A binder for this phytanoyl-CoA dioxygenase family protein from Alphaproteobacteria faces a mixed chemical problem. The site combines a strand with backbone groups available for hydrogen bonding, nonpolar side chains, and polar groups that give up water only at a cost.

Target sequence: MQFSRDGATSHQKNWGAFFVAFPSAHEWNVPCQGWHIDANYTSSLWPTCGVKTFALLGDVVPRGGGTQILNGSHRLVHRWFQTHPPPAGAKSSDMRQLLQSHPYIGDLHRAGEPEKRVARFIHRAEEVDGIPLQVIEMTGAAGDVFVLHPLVLHVAAPNKATEPRFLLSGGITTDLWGWGP

Starting minibinder, 69 residues: MSIRELIESALELAAGKRVAKLEVESEDRTVHIDFSEDSEAADAKIDELIRMLASGDVDSLYRFRPVRS

The two are predicted to dock like this:
């Protein structure tokens, strides 16, 4: 069993990596660090050539360490990179900097009072260039599998529950590649 | 590996059970998928949902939940 920080830190050729998030003393918040996509952007990721997966290996209650995702962000990321293409040879750090230059994503990375960040990002949907954006928490029951577009921004969040959170994080290439509409 | 096989593998790790039925939740609806009578039709429905997700024009995610009996 592997113990590490939460998040999608492993994209092995297998379908996933096992993560445990222990109860934390930190205040629950919308994190201002760690928001990421697991793949480098290329034009072949639109439409996507794979999916991101999270499997809940135990129940995940609200504020219980569930991964936070930015709902709608796959459309925002695609549009941003179409108008702000990464330079040839861009590294993961360059991609993150380019994403953070977007005003909304930049605001997401700016530290602030947890209550105000929760009110803005979780309790309210905000429309940006016609795209509704809202942070949601992946909660549910053991056996639930979340399947995400690979350009969806996500981040590990504190576990304020009393039990550890168990998560299998992965990604797969779908055999649906190349099938047109 | 198909999306169905991924889901079944994750459920085996989480609950140790084979899956007969799934509830698939999106932002605005819930779809039920039943493998017990026509598994090919069920697989095709999953592939359709994943293709819609992959287009990027709709939901950010789907939640695939096994239905308990």
């Amino acid at each position: 069993m592997q113990f590490s920080r939460d998040g999608a830190t492993s994209h092995q050729k297998n379908w996933g990596a096992f993560f445990v998030a222990f109860p934390s003393a930190h205040e629950w918040n919308v994190p201002c660090q760690g928001w990421h996509i697991d793949a480098n952007y290329t034009s072949s990721l639109w439409p996507t050539c794979g999916v991101k997966t999270f499997a809940l290996l135990g129940d995940v209650v609200p504020r219980g360490g569930g991964t936070q995702i930015l709902n709608g962000s796959h459309r925002l990321v695609h549009r941003w990179f179409q108008t702000h293409p990464p330079p040839a040879g861009a590294k993961s750090s360059d991609m993150r900097q380019l994403l953070q230059s977007h005003p909304y994503i930049g605001d997401l990375h700016r530290a602030g009072e947890p209550e105000k960040r929760v009110a803005r990002f979780i309790h309210r949907a905000e429309e940006v260039d016609g795209i509704p954006l809202q942070v949601i928490e992946m909660t549910g029951a053991a056996g639930d599998v979340f399947v995400l577009h690979p350009l969806v921004l996500h981040v590990a969040a504190p576990n304020k529950a009393t039990e550890p959170r168990f998560l299998l994080s992965g990604g797969i290439t779908t055999d649906l590649w190349g099938w047109g509409p | 590996m198909s999306i169905r096989e991924l889901i079944e593998s994750a459920l085996e790790l989480a609950a140790g059970k084979r899956v007969a039925k799934l509830e698939v939740e999106s932002e605005d609806r819930t779809v039920h998928i039943d493998f017990s009578e026509d598994s090919e039709a069920a697989d095709a429905k999953i592939d359709e949902l994943i293709r819609m997700l992959a287009s990027g024009d709709v939901d950010s995610l789907y939640r695939f939940r096994p239905v308990r009996s």

Every structure and outcome here is a model's prediction, not an experimental result. Initially, two binder helices rest on the target, and a binder strand pairs with target Val145 and Val147. Each mutant is compared with the parent sequence, the best design so far.

## Mutant 1: R63T

Does R63T make this a weaker binder?

Prediction: Yes, much weaker. In the binder's strand, Arg63 lies against target Asp144 and Phe146, whereas threonine reaches only Phe146. A long, positive side chain probably suits this acidic and aromatic surface better than a short, branched one.

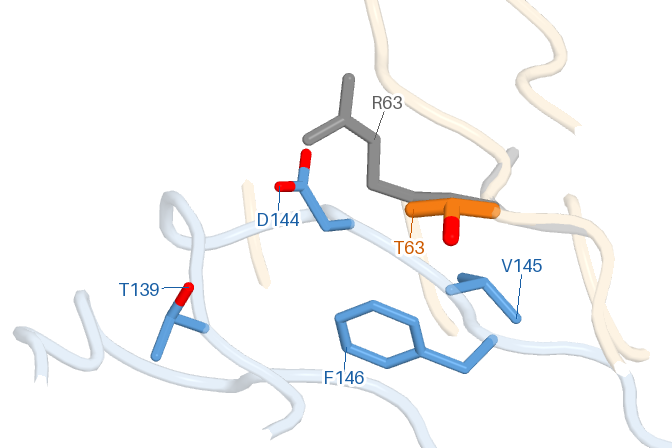
R63T beside target Asp144 and Phe146, with the old side chain gray, the new one orange and target residues blue. Only one of the repeated predictions is pictured each time, with dashes for its possible hydrogen bonds; the text counts only contacts that most of the models share.

## Mutant 2: M1Y/R63V/R65Y

Does M1Y/R63V/R65Y help, hurt, or make no difference?

Prediction: It hurts badly. The binder loses both arginines that touch target Asp144, including the salt-bridging Arg65, while its Met1 only grazes the target to begin with. Lost charge pairing is a plausible cause, but the mutant cannot be placed reliably.

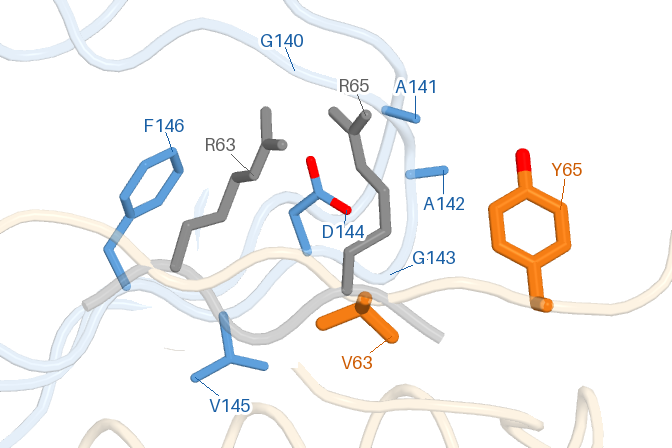
R65Y and R63V, overlaid on the parent's pose, near target Asp144 and Phe146.

## Mutant 3: S60R/R63Q/F64V

Before S60R/R63Q/F64V goes on the order sheet, does it hurt binding?

Prediction: Yes, binding suffers greatly. In the parent sequence, loop residue Ser60 hydrogen-bonds to target Asn71, Gly72, His74 and His149, while binder Arg63 and Phe64 lie along the target strand. Arginine may crowd the serine's niche, though no dependable pose emerges and the substitutions cannot be separated.

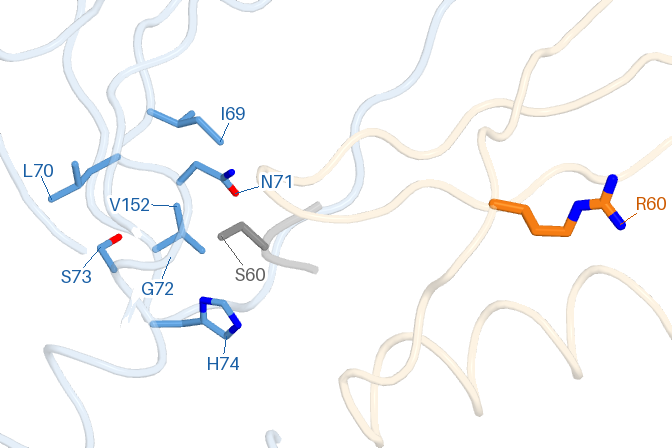
S60R, overlaid on the parent's pose, near target Asn71, Gly72 and His74.

## Mutant 4: F64Y

What effect does F64Y have on affinity?

Prediction: Affinity falls sharply. Binder Phe64 rests against target Val147 and shares a backbone hydrogen bond with target Val145. Tyrosine adds only a hydroxyl, yet the binder's placement becomes uncertain, perhaps because a polar group is costly to bury here.

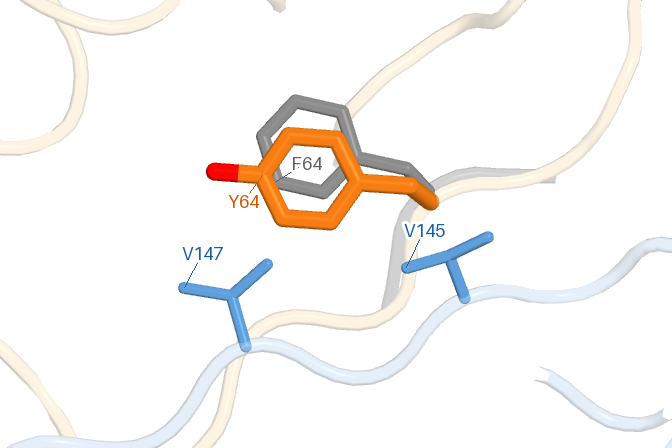
F64Y beside target Val145 and Val147.

## Mutant 5: F64I

Does F64I weaken binding?

Prediction: Yes, severely. Isoleucine keeps this binder strand position nonpolar, but no convincing complex results. Hydrophobicity alone seems insufficient, and the surface at target Val147 may need phenylalanine's flat shape.

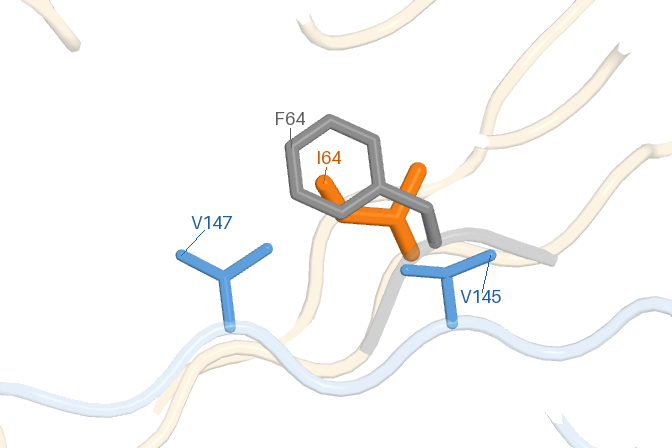
F64I beside target Val145 and Val147.

## Mutant 6: I3F/G56H/F64G

How does I3F/G56H/F64G rate: helpful, harmful, or neutral?

Prediction: Very harmful. In the parent sequence, helix residue Ile3 touches target Ile172, and the loop backbone at Gly56 bonds to target His74. The mutant's contacts are uncertain. Removing the binder's Phe64 ring could be enough, given the single substitutions there, but the other changes may contribute.

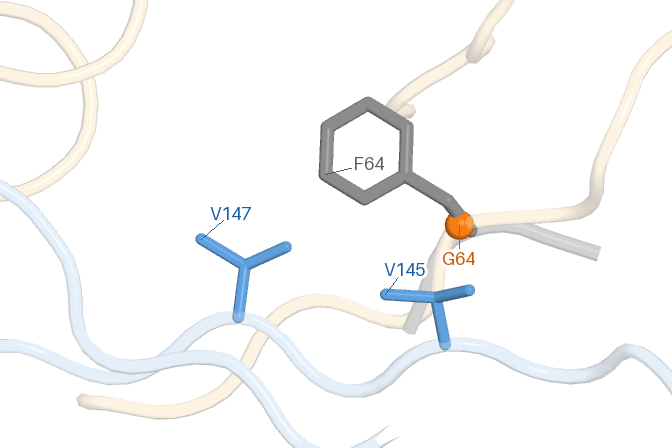
F64G beside target Val145 and Val147.

## Mutant 7: D57K/V58L/L61F

Before ordering D57K/V58L/L61F, should we expect binding to suffer?

Prediction: No, it improves. In the binder's strand, Phe61 keeps leucine's contacts with target Ile69 and Leu148 and adds target Ile136 and Phe146. In the preceding binder loop, Lys57 only brushes the target, and Leu58 retains the backbone bond to target His74.

Fuller coverage of the nonpolar patch is a likely explanation, though no mutant isolates it. All three substitutions enter the parent sequence.

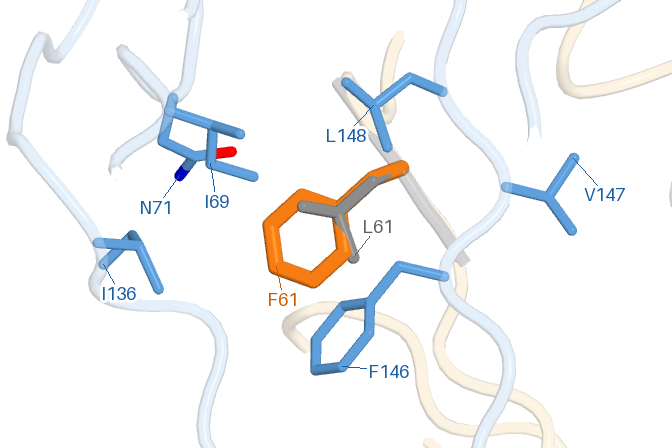
L61F among target Ile69, Ile136, Phe146 and Leu148.

## Mutant 8: M1Q/L13A/R65A

How does M1Q/L13A/R65A affect affinity?

Prediction: Affinity drops steeply. In the parent sequence, Met1 meets target Asn14 and Trp15, helix residue Leu13 meets target Leu57, and Arg65 meets target Asp144. The mutant has no trustworthy pose, possibly because it gives up nonpolar packing and charge attraction together.

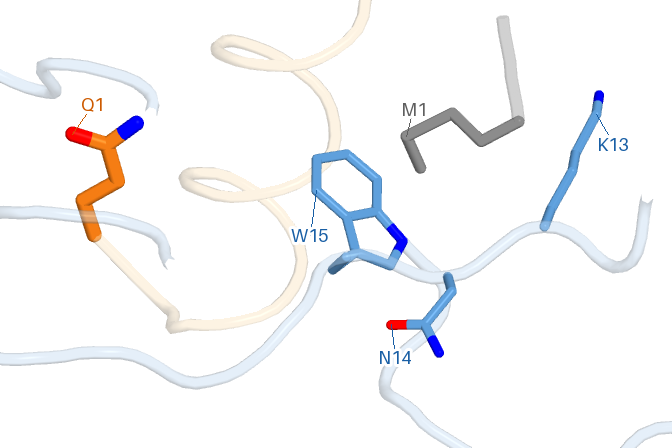
M1Q, overlaid on the parent's pose, near target Asn14 and Trp15.

## Mutant 9: L58A

Does L58A make the binder weaker?

Prediction: No, binding is about the same. This binder loop residue bonds to target His74 through its backbone, as alanine also does, so its side chain appears to matter little. The parent sequence keeps Leu58.

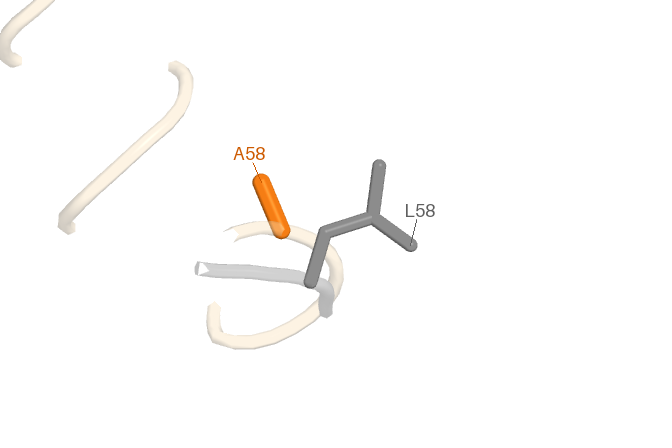
L58A, with no target residue close enough to be drawn.

## Mutant 10: R65E

Is R65E helpful, harmful, or neutral?

Prediction: Strongly harmful. Binder Arg65 lies against target Asp144, and glutamate reverses its charge. Repulsion is a reasonable inference, although the mutant's position is too uncertain to show it.

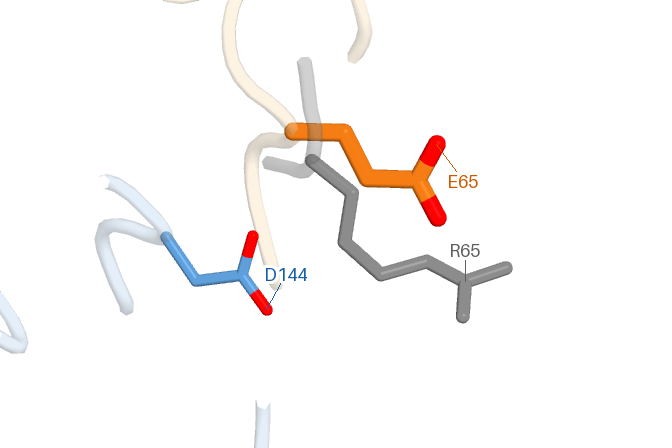
R65E beside target Asp144.

## Mutant 11: A54L

Before A54L joins the order sheet, does it harm binding?

Prediction: No, it helps greatly. In the binder's second helix, Ala54 touches target Leu176, whereas leucine reaches target Val51, Pro150 and Trp177. The larger side chain probably fills a nonpolar hollow that alanine leaves open. This substitution, made alone, earns the credit and joins the parent sequence.

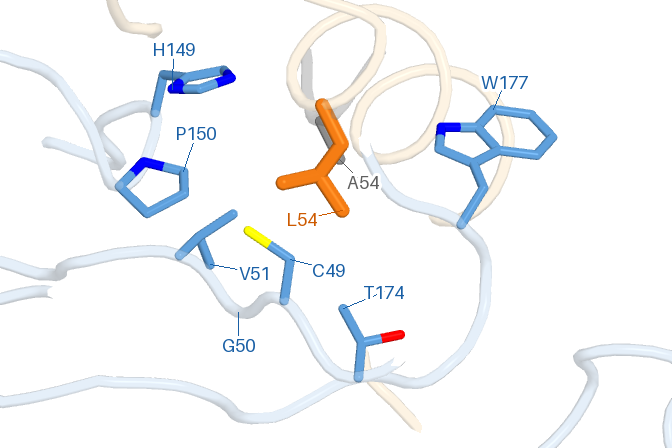
A54L among target Val51, Pro150 and Trp177.

## Mutant 12: R51L/S55H/S60N

What does R51L/S55H/S60N do to affinity?

Prediction: Affinity decreases greatly. Binder Asn60 keeps hydrogen bonds to target Asn71 and His149 but loses serine's bonds to target Gly72 and His74. In the binder's second helix, position 51 slips away from target Leu176, and position 55 stays peripheral. Both the thinner polar network and the looser packing may matter.

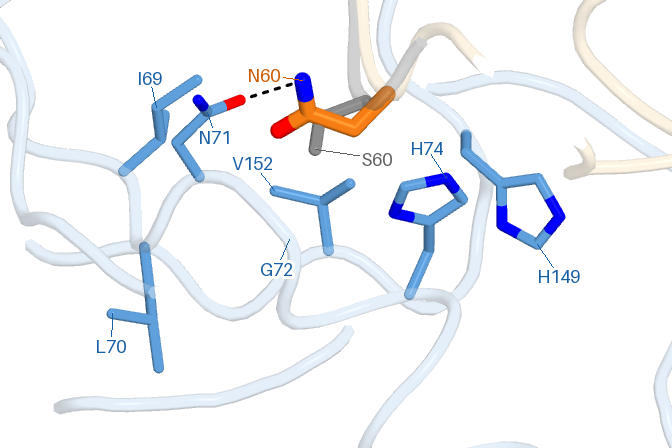
S60N near target Asn71, Gly72, His74 and His149.

## Mutant 13: A15F/D59T/R65Q

Is binding weaker with A15F/D59T/R65Q?

Prediction: Yes, far weaker. Phe15 in the binder's first helix gains contact with target Ala142 and Gly143, and binder Thr59 keeps a backbone bond to target His74. Binder Gln65, however, scarcely reaches target Asp144. This fits a preference for arginine there without proving it.

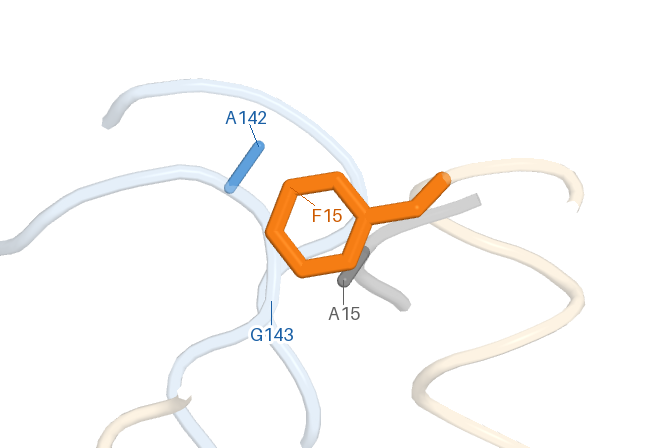
A15F beside target Ala142 and Gly143.

## Mutant 14: L11M/Y62F/R63E

Does L11M/Y62F/R63E help, hurt, or change nothing?

Prediction: It hurts. Met11 in the binder's first helix retains contact with target Val145, and binder Phe62 preserves backbone pairing with target Val147. Binder Glu63 still touches target Phe146 but brings a negative charge near target Asp144, the likeliest liability.

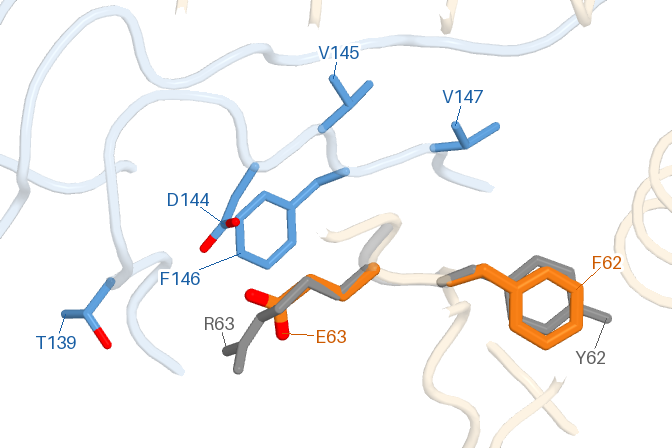
R63E and Y62F near target Asp144, Phe146 and Val147.

## Mutant 15: L6Q/I7Y/S60Y

Before we order L6Q/I7Y/S60Y, does it cost any binding?

Prediction: Yes, a great deal. In the parent's first helix, Leu6 contacts target Gln12 and Ile172, while Ile7 only skims the latter. No reliable complex emerges. Polar glutamine may spoil that packing, and tyrosine may be too bulky to replace binder Ser60.

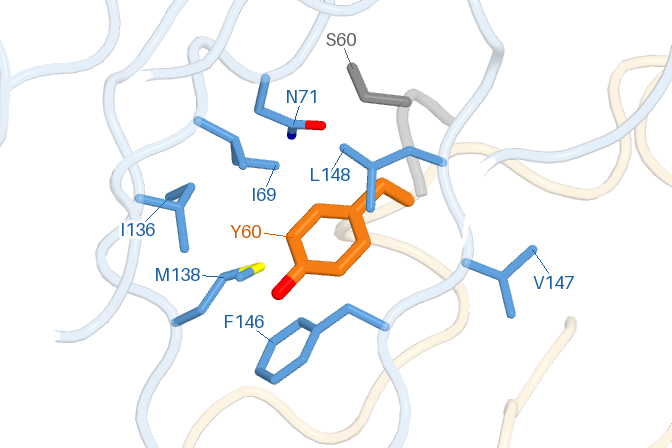
S60Y near target Ile69, Asn71 and Leu148.

## What this target wants

The best design overall is mutant 11, carrying A54L/D57K/V58L/L61F, and it is predicted to bind far better than the start.

Final sequence: MSIRELIESALELAAGKRVAKLEVESEDRTVHIDFSEDSEAADAKIDELIRMLLSGKLDSFYRFRPVRS

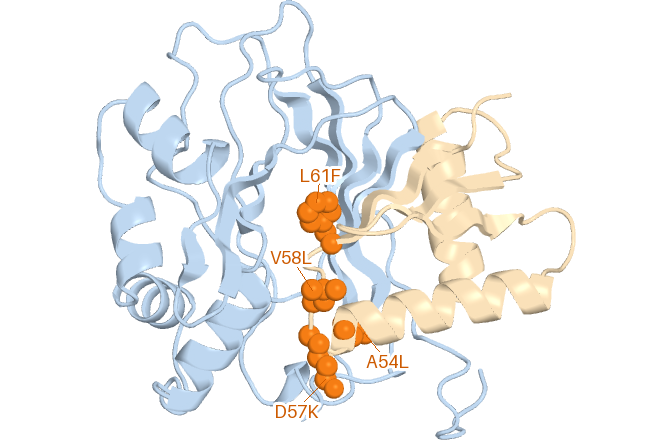
The final complex, with the target pale blue, the binder pale orange and side chains that differ from the start as orange spheres.

The predictions favor a binder strand paired with target Val145 and Val147, supported by well-fitted nonpolar side chains. The clearest cases are binder Leu54, against target Val51, Pro150 and Trp177, and binder Phe64, against the strand's valines. Binder Phe61 probably helps too, while position 58 tolerates alanine.

They also favor arginines at binder positions 63 and 65, near target Phe146 and Asp144. Small, hydrogen-bonding serine appears best at binder position 60, although it is never changed alone. The changes to avoid, by these predictions, are acidic residues near target Asp144, larger side chains in place of binder Ser60, and even conservative replacements of binder Phe64.